Biochemist: How does the starting antibody Fv sit on its target, the sugar-specific transcriptional regulator TrmB from Halobacteria?

Target: MQRPIQSNSPSGTGLSTMPADLESPRAKLVYLYLSTQGDASITDLQNGLEMKKLSLYSILGTLRERGLVDQDAERYRIA

Starting design: VH: EVQLVQSGPELKKPGASVKVSCKASGYTSTYFVINWVRQAPGQGLEWMGWIVSDPIDITYADDFKGRFVFSLDTSVSTAYLQISSLKAEDTAVYYCERAAEISNWGQGTLVTVSS VL: DIQVTQSPSSLSASVGDRVTITCITSTDTDGEWNWYQQKPGKVPKLLISGDSDLQPGVPSRFSGSGSGTDFTLTISSLQPEDVATYYCLQLGDYPATFGQGTKVEIK

Folding the sequences together gives this model.
Amino acid sequence: MQRPIQSNSPSGTGLSTMPADLESPRAKLVYLYLSTQGDASITDLQNGLEMKKLSLYSILGTLRERGLVDQDAERYRIA
Amino acid sequence: EVQLVQSGPELKKPGASVKVSCKASGYTSTYFVINWVRQAPGQGLEWMGWIVSDPIDITYADDFKGRFVFSLDTSVSTAYLQISSLKAEDTAVYYCERAAEISNWGQGTLVTVSS
Amino acid sequence: DIQVTQSPSSLSASVGDRVTITCITSTDTDGEWNWYQQKPGKVPKLLISGDSDLQPGVPSRFSGSGSGTDFTLTISSLQPEDVATYYCLQLGDYPATFGQGTKVEIK
Repeated sequence: MQRPIQSNSPSGTGLSTMPADLESPRAKLVYLYLSTQGDASITDLQNGLEMKKLSLYSILGTLRERGLVDQDAERYRIA
Repeated sequence: EVQLVQSGPELKKPGASVKVSCKASGYTSTYFVINWVRQAPGQGLEWMGWIVSDPIDITYADDFKGRFVFSLDTSVSTAYLQISSLKAEDTAVYYCERAAEISNWGQGTLVTVSS
Repeated sequence: DIQVTQSPSSLSASVGDRVTITCITSTDTDGEWNWYQQKPGKVPKLLISGDSDLQPGVPSRFSGSGSGTDFTLTISSLQPEDVATYYCLQLGDYPATFGQGTKVEIK
């Protein structure tokens, strides 16, 4: 699992709001990316996280099912 | 729990068409990520492509461009695979698979094409 | 398309043996792959997604590893219920491609 995002700050806004039951490292990365970057398209997520569309669509589906992410057209954001 | 229930087996003549359904239950979202996978008798798995809702994003593997059409009806939580101009080589079990962190597979639909 | 060569095509091993199944791709896939298990007469089941994420309920004796073009599924201690055909799926480039499968049997 790649972890392209690194923070020097104890500011865990994304970390403090991350659901405790979100166990997949990739799902955590997607959630963190959205919480720190605002909204993003599928392409933004691919480039920012170096993840393939199949993985991203799968993870975003789960996040939407749990009510953690909203989608408007092709833009995703924290709900 | 999410369950995928596919339509029953089909016996078709060459040149006919078939439409396989894959209905999701235990699923409350209109967001769908469905892979279609083929397995000819005694053979391995073949990835046919995917369909994603909201917005619709469809991708076919090269061998499945043309006669194979994926569609969704989110009002009834059902994905469809339509195969036109059936050939004997289309005889196979066709699986739908919901791609999420937890993968769910349909039971498969046997399509038999014989003269 | 990325070509996938899965080996061996079949194997027979004793309960408790370590079993290794390898998939080699024609192009570097950046470590994106899945492993599937299909027991006789059953539907396929995802075991491992991404580089090493075990699916819920999959025993810890299953593990995945690999780099570049070489991906390995390991069963650390083969059990009778592991009799199945195993498939890798490369996700490093479109279209996704399955290996041809490895049939695992108990001696």

Structural biologist: It has no well-defined position on the target. All the structures and outcomes here are computed, not measured. H: and L: mark the antibody's heavy and light chains, and residues without a prefix belong to the target. Numbering is sequential along each chain, and every round edits the best design so far, the parent.

Biochemist: What does L:Gly92→Asp do, in CDR-L3?

Structural biologist: The glycine has no contacts to assign, and predicted binding is about the same with aspartate. The placement stays uncertain, and the starting design remains the parent.

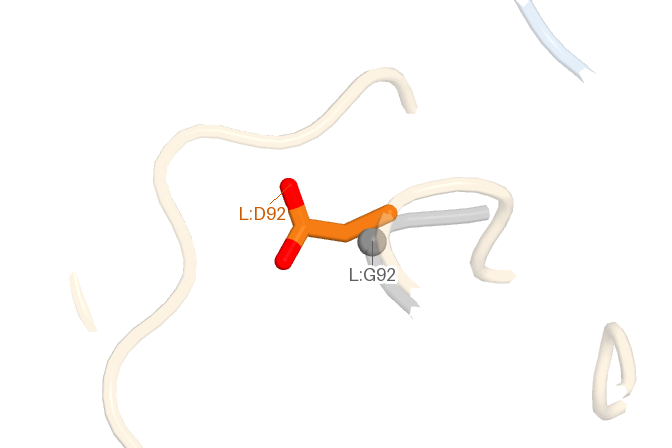
L:Gly92→Asp, with the old binder laid onto the new pose, the old residue gray and the new orange; target residues, blue in close-ups, are too distant to appear here. Only one of the repeated predictions is pictured each time, with dashes for its possible hydrogen bonds; the text counts only contacts that most of the models share.

Biochemist: And the longer acid, L:Gly92→Glu?

Structural biologist: Replacing the same glycine, it also comes out level in silico. Neither acid here is enough by itself to settle the antibody on a site.

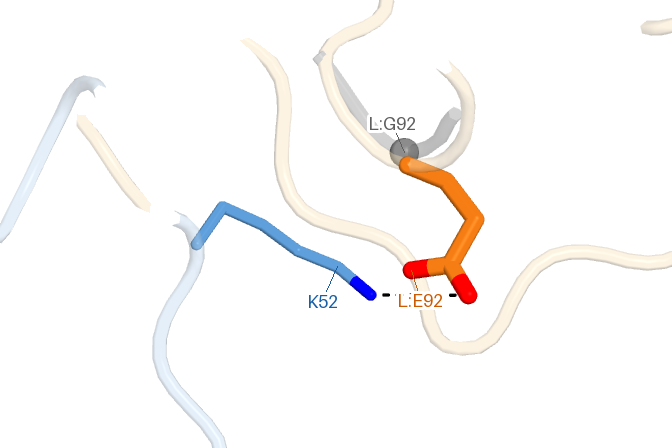
L:Gly92→Glu, with the target's Lys52.

Biochemist: What about L:Asp51→Trp, in CDR-L2?

Structural biologist: The aspartate has no identifiable partner, and the edit makes little computed difference. The tryptophan only grazes Arg26 and is not kept.

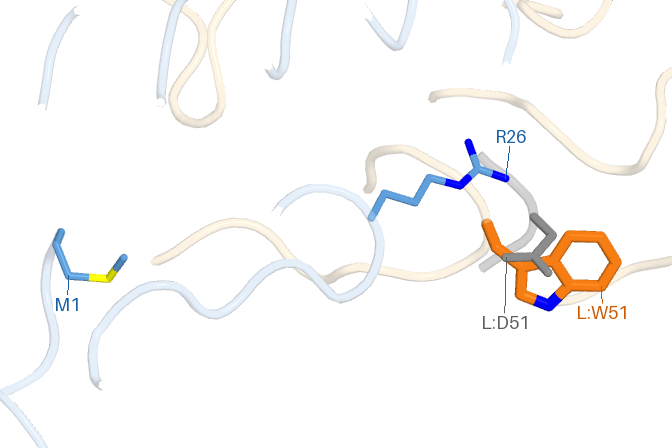
L:Asp51→Trp, with the target's Met1 and Arg26.

Biochemist: How does H:Asp54→Asn/H:Pro55→Asn/H:Arg98→Val/H:Ala100→Trp fare?

Structural biologist: The first two lie in CDR-H2 and the others in CDR-H3, all without dependable contacts. The combination underperforms in silico and is dropped. Its placement is also unresolved, so contacts cannot explain why.

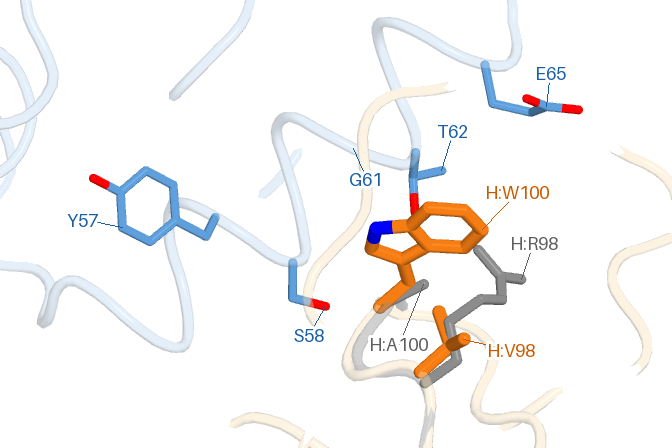
H:Ala100→Trp/H:Arg98→Val, with the target's Tyr57, Ser58, Gly61, Thr62 and Glu65.

Biochemist: What happens with H:Asp54→Arg/H:Glu101→Leu/L:Asp53→Glu/L:Gly92→Asp?

Structural biologist: These sit in CDR-H2, CDR-H3, CDR-L2 and CDR-L3 respectively, where the old residues have no defined partners. This design is expected to be a far stronger binder and becomes the parent.

H:Leu101 packs against Ser24, Ala27, Ile59 and Thr62, and its backbone hydrogen-bonds to Thr62. L:Glu53 lies against Pro25 and Arg26, hydrogen-bonds to Ser24 and the Arg26 backbone, and forms a salt bridge with Arg26. L:Asp92 makes a salt bridge and a backbone hydrogen bond to Lys52. The H:Arg54 backbone hydrogen-bonds to Gln71, although its positive charge lies near that of Arg64.

Leucine plausibly suits a largely nonpolar patch where burying glutamate would be costly, while the extra methylene of L:Glu53 may help it reach Arg26. No single edit can take the credit, and L:Asp92 makes no evident difference alone.

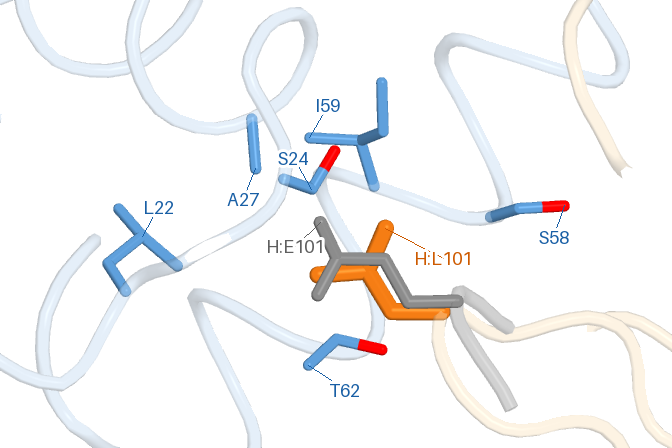
H:Glu101→Leu, with the target's Leu22, Ser24, Ala27, Ser58, Ile59 and Thr62.

Biochemist: What does L:Gly31→Ser do, in CDR-L1?

Structural biologist: The glycine has no consistent contact with the target. Serine is computed to be favorable and is carried forward. It only brushes Lys52, but the backbone hydrogen bond to that lysine now comes from L:Asp30 instead of L:Asp92. Serine is less flexible than glycine, so it may steady the loop in a useful shape.

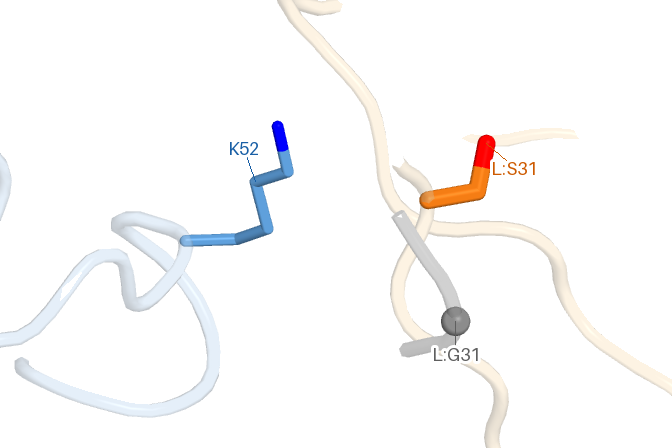
L:Gly31→Ser, with the target's Lys52.

Biochemist: And H:Val33→Asn/H:Asp57→Ala/H:Ala100→Trp/L:Gly50→Ser?

Structural biologist: H:Val33 in CDR-H1 rests against Tyr57. H:Asp57 in CDR-H2 packs against and hydrogen-bonds to that tyrosine, and forms a salt bridge with Lys53. H:Ala100 lightly touches Ser58 and Thr62, as L:Gly50 in CDR-L2 does Arg26. The variant underperforms badly in silico, so the parent stays.

It no longer has a reliable placement. Losing the grip on Lys53 and Tyr57 could be responsible, as could crowding a tryptophan against the helix; this round cannot separate the edits.

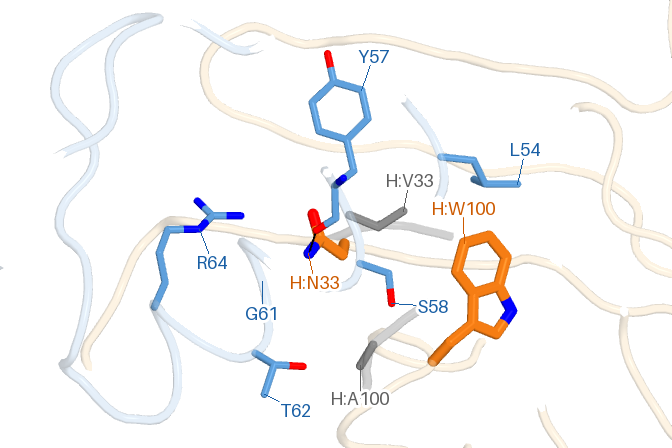
H:Ala100→Trp/H:Val33→Asn, with the target's Leu54, Tyr57, Ser58, Gly61, Thr62 and Arg64.

Biochemist: What about L:Asp93→Glu/L:Tyr94→Thr, in CDR-L3?

Structural biologist: L:Asp93 just reaches Lys52, while L:Tyr94 lies against Lys53 and hydrogen-bonds to the Leu54 backbone. The pair is computed to be unfavorable and is discarded. Neither new residue keeps a steady contact. L:Asp30 trades its hydrogen bond to Lys52 for a salt bridge, L:Glu32 loses its bond to the Lys52 backbone, and L:Leu91 stops packing against that lysine. The disturbance seems to spread beyond the edited positions.

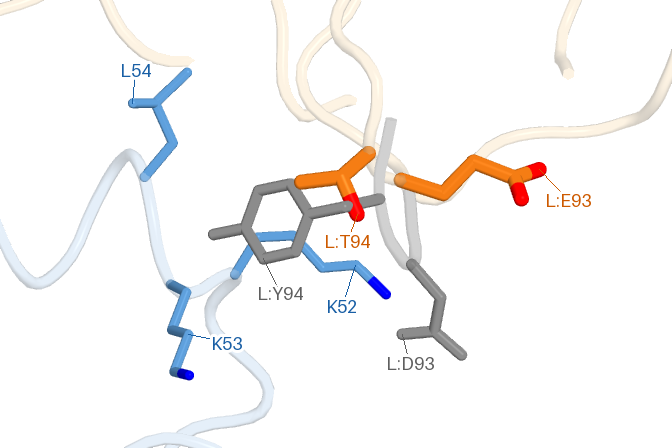
L:Tyr94→Thr/L:Asp93→Glu, with the target's Lys52, Lys53 and Leu54.

Biochemist: How does L:Leu91→Ile compare?

Structural biologist: This CDR-L3 leucine packs against Lys52 and Leu54. Isoleucine outperforms it in silico and joins the parent. Its partners are the same, so the contacts do not explain the gain. Branching closer to the backbone may improve the fit or restrain the loop.

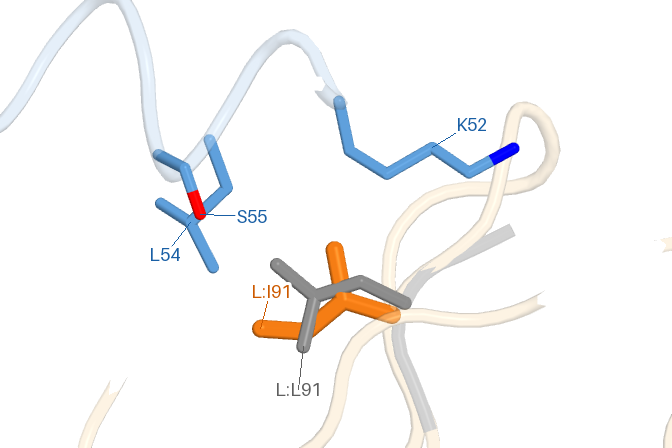
L:Leu91→Ile, with the target's Lys52, Leu54 and Ser55.

Biochemist: What comes of H:Tyr27→Trp/H:Tyr31→Arg/H:Pro55→Ala/H:Ala100→Arg?

Structural biologist: In CDR-H1, H:Tyr27 rests on Glu65, and H:Tyr31 on Gly61 and Arg64. H:Pro55 meets Glu74, and H:Ala100 skims Ser58 and Thr62. A far weaker binder is expected, and the edits are dropped.

The pose becomes uncertain again. Arginine at H:31 may be repelled by Arg64, and removing proline may loosen CDR-H2. Every set with a large residue at H:100 fares worse, but always alongside other edits, so crowding there is only a suspicion.

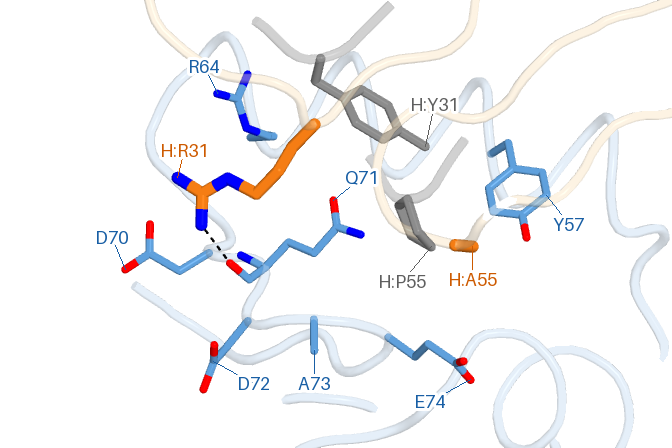
H:Tyr31→Arg/H:Pro55→Ala, with target residues including Tyr57, Arg64, Gln71 and Glu74.

Biochemist: What does L:Tyr94→Thr do alone?

Structural biologist: In the present parent, the tyrosine has no persistent target contact. The edit is computed to be about neutral and is not adopted. Threonine has no steady partner either. That hints at L:Asp93→Glu as the trouble in the earlier pair, though the parent has since changed.

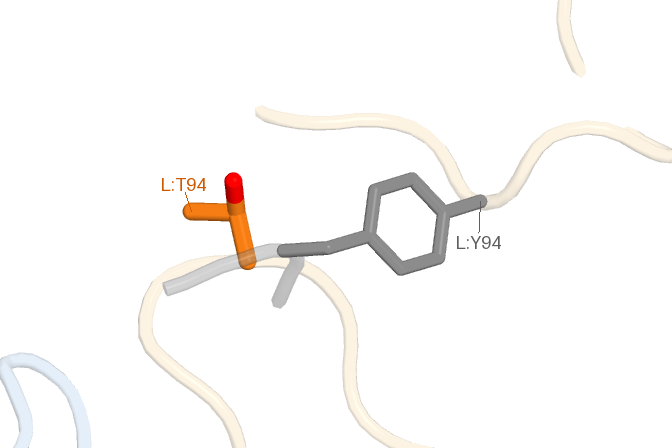
L:Tyr94→Thr, with no target residue near enough to draw.

Biochemist: And L:Ala96→Leu, further along CDR-L3?

Structural biologist: The alanine makes no regular contact with the target. Leucine is computed to be strongly unfavorable, so alanine stays. The new side chain hardly reaches Leu54. L:Asp30 gains packing and a salt bridge with Lys52, but H:Tyr31 loses its packing against Gly61, and H:Asp57 against Tyr57. This part of CDR-L3 usually lies near the heavy chain, so extra bulk may shift the two domains.

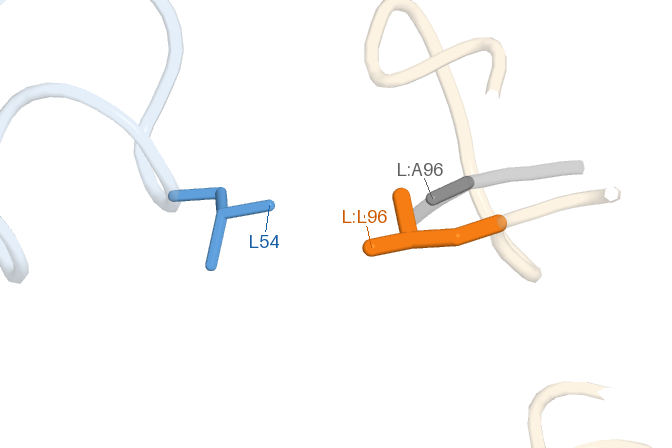
L:Ala96→Leu, with the target's Leu54.

Biochemist: What about L:Trp33→Leu, in CDR-L1?

Structural biologist: The tryptophan has no stable target partner. Its replacement underperforms by a wide margin in silico and is rejected. Leucine also has no steady contact, while Lys52 loses hydrogen bonds with L:Asp30 and L:Glu32 and packing with L:Ile91. The large ring probably supports the loops that hold this lysine.

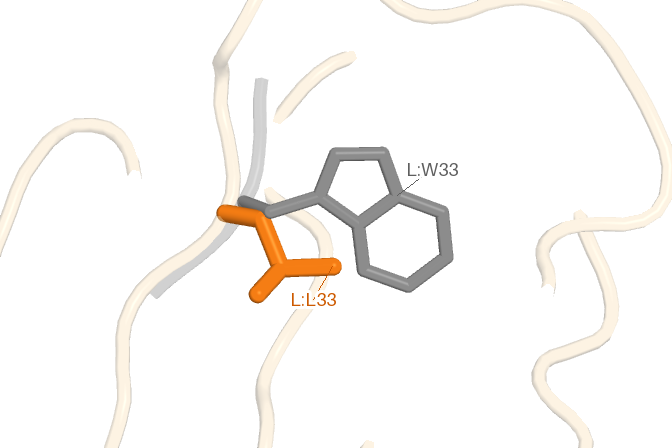
L:Trp33→Leu, with no target residue near enough to draw.

Biochemist: How does L:Asp93→Glu do by itself?

Structural biologist: The aspartate makes only glancing contact with Gln46 and Lys52. With glutamate, the design is expected to be a much weaker binder, and the parent stands.

Glutamate finds no lasting partner. As in the earlier pair, L:Asp30 swaps its backbone hydrogen bond to Lys52 for a salt bridge, and L:91 stops packing against that lysine. New hydrogen bonds from L:Asp92 to Lys52 and from L:Tyr94 to Leu54 apparently do not compensate. The longer acid may upset the arrangement around Lys52 despite having the same charge.

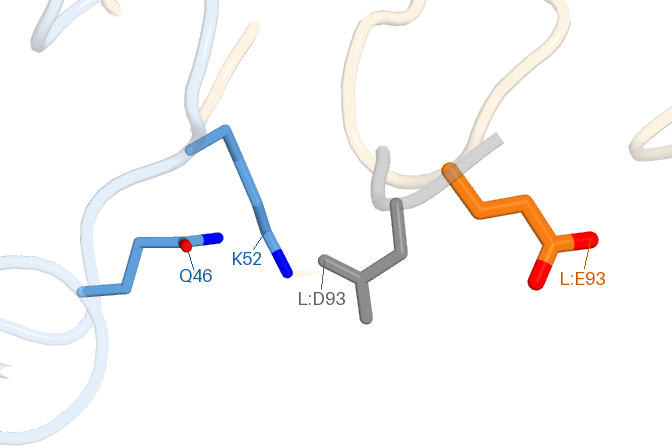
L:Asp93→Glu, with the target's Gln46 and Lys52.

Biochemist: What happens with H:Ser29→Phe/L:Thr29→Val?

Structural biologist: H:Ser29 in CDR-H1 grazes Arg64, and L:Thr29 in CDR-L1 has no consistent contact. Together the edits outperform the parent in silico, and both are carried forward.

Neither new side chain steadily touches the target. However, H:Thr28 gains hydrogen bonds to Glu65, and H:Tyr31 leaves Gly61 and takes over from H:Tyr27 in packing against Glu65. H:Arg54 also no longer sits close to the like charge of Arg64. The hydrophobic residues may anchor their loops from within, though their separate contributions are unknown.

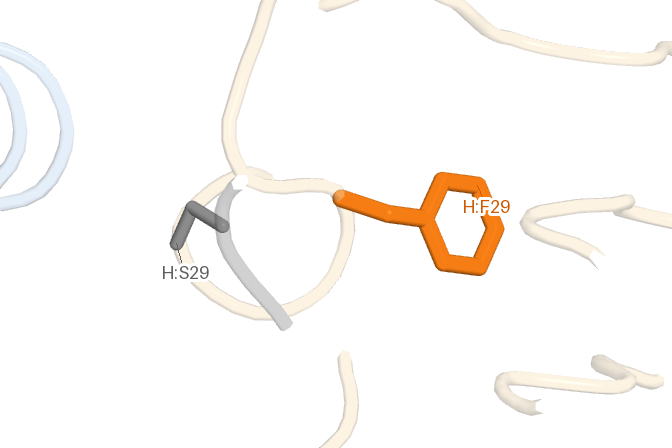
H:Ser29→Phe, with the old binder laid onto the new pose and no target residue near enough to draw.

Biochemist: And H:Asp57→Glu?

Structural biologist: The aspartate pairs with Lys53 and both packs against and hydrogen-bonds to Tyr57. Predicted binding is essentially unchanged, so the parent keeps aspartate. Glutamate preserves those interactions, while H:Val33 gains packing against Leu54 and H:Val52 loses it against Tyr57. This site appears to accommodate either length of acid.

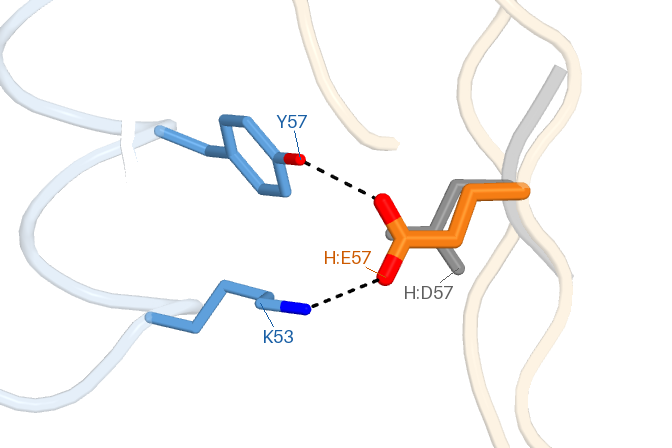
H:Asp57→Glu, with the target's Lys53 and Tyr57.

Biochemist: Which design comes out best overall?

Structural biologist: The one carrying H:Ser29→Phe/H:Asp54→Arg/H:Glu101→Leu and L:Thr29→Val/L:Gly31→Ser/L:Asp53→Glu/L:Leu91→Ile/L:Gly92→Asp. Its interface is confidently modelled, and it is expected to be a far stronger binder than the start.

Final design: VH: EVQLVQSGPELKKPGASVKVSCKASGYTFTYFVINWVRQAPGQGLEWMGWIVSRPIDITYADDFKGRFVFSLDTSVSTAYLQISSLKAEDTAVYYCERAALISNWGQGTLVTVSS VL: DIQVTQSPSSLSASVGDRVTITCITSTDVDSEWNWYQQKPGKVPKLLISGDSELQPGVPSRFSGSGSGTDFTLTISSLQPEDVATYYCLQIDDYPATFGQGTKVEIK

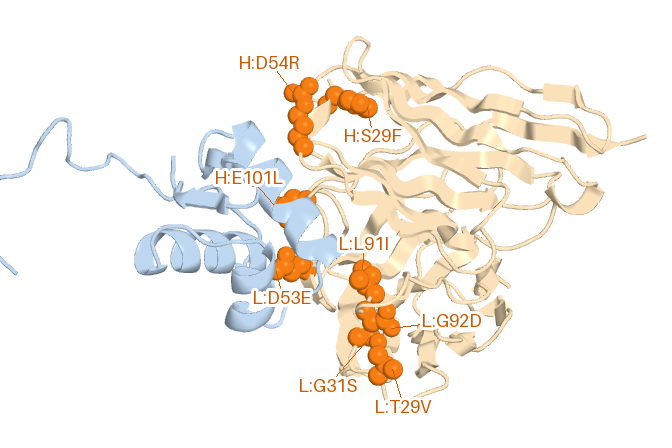
The whole final complex, with the target pale blue, the binder pale orange and side chains that differ from the start as orange spheres.

Biochemist: So what does this target want from a binder?

Structural biologist: The predictions favor acids facing its basic residues: L:Glu53 and L:Glu32 at Arg26, and either aspartate or glutamate at H:57 for Lys53. They also favor holding Lys52 through hydrogen bonds from L:Asp30 and L:Glu32 and packing from L:91, where isoleucine is preferred to leucine.

Nonpolar side chains carry much of the remaining modelled interface. H:Leu101 sits against Ser24, Ile59 and Thr62, H:Val33 and H:Val52 against Tyr57, and H:Trp50 against Lys53 and Leu54. The aromatic H:Tyr31 and H:Phe32 cover the helix around Glu65, where H:Thr28 adds hydrogen bonds.

Behind these contacts, the predictions favor serine at L:31 and the hydrophobic pair H:Phe29 and L:Val29. They disfavor replacing L:Trp33 or L:Ala96 with leucine, or lengthening L:Asp93, even though those residues have little or no target contact. More tentatively, since the evidence comes from combined edits, they argue against bulk at H:100, a positive charge at H:31 and removing the contacts with Lys53 and Tyr57.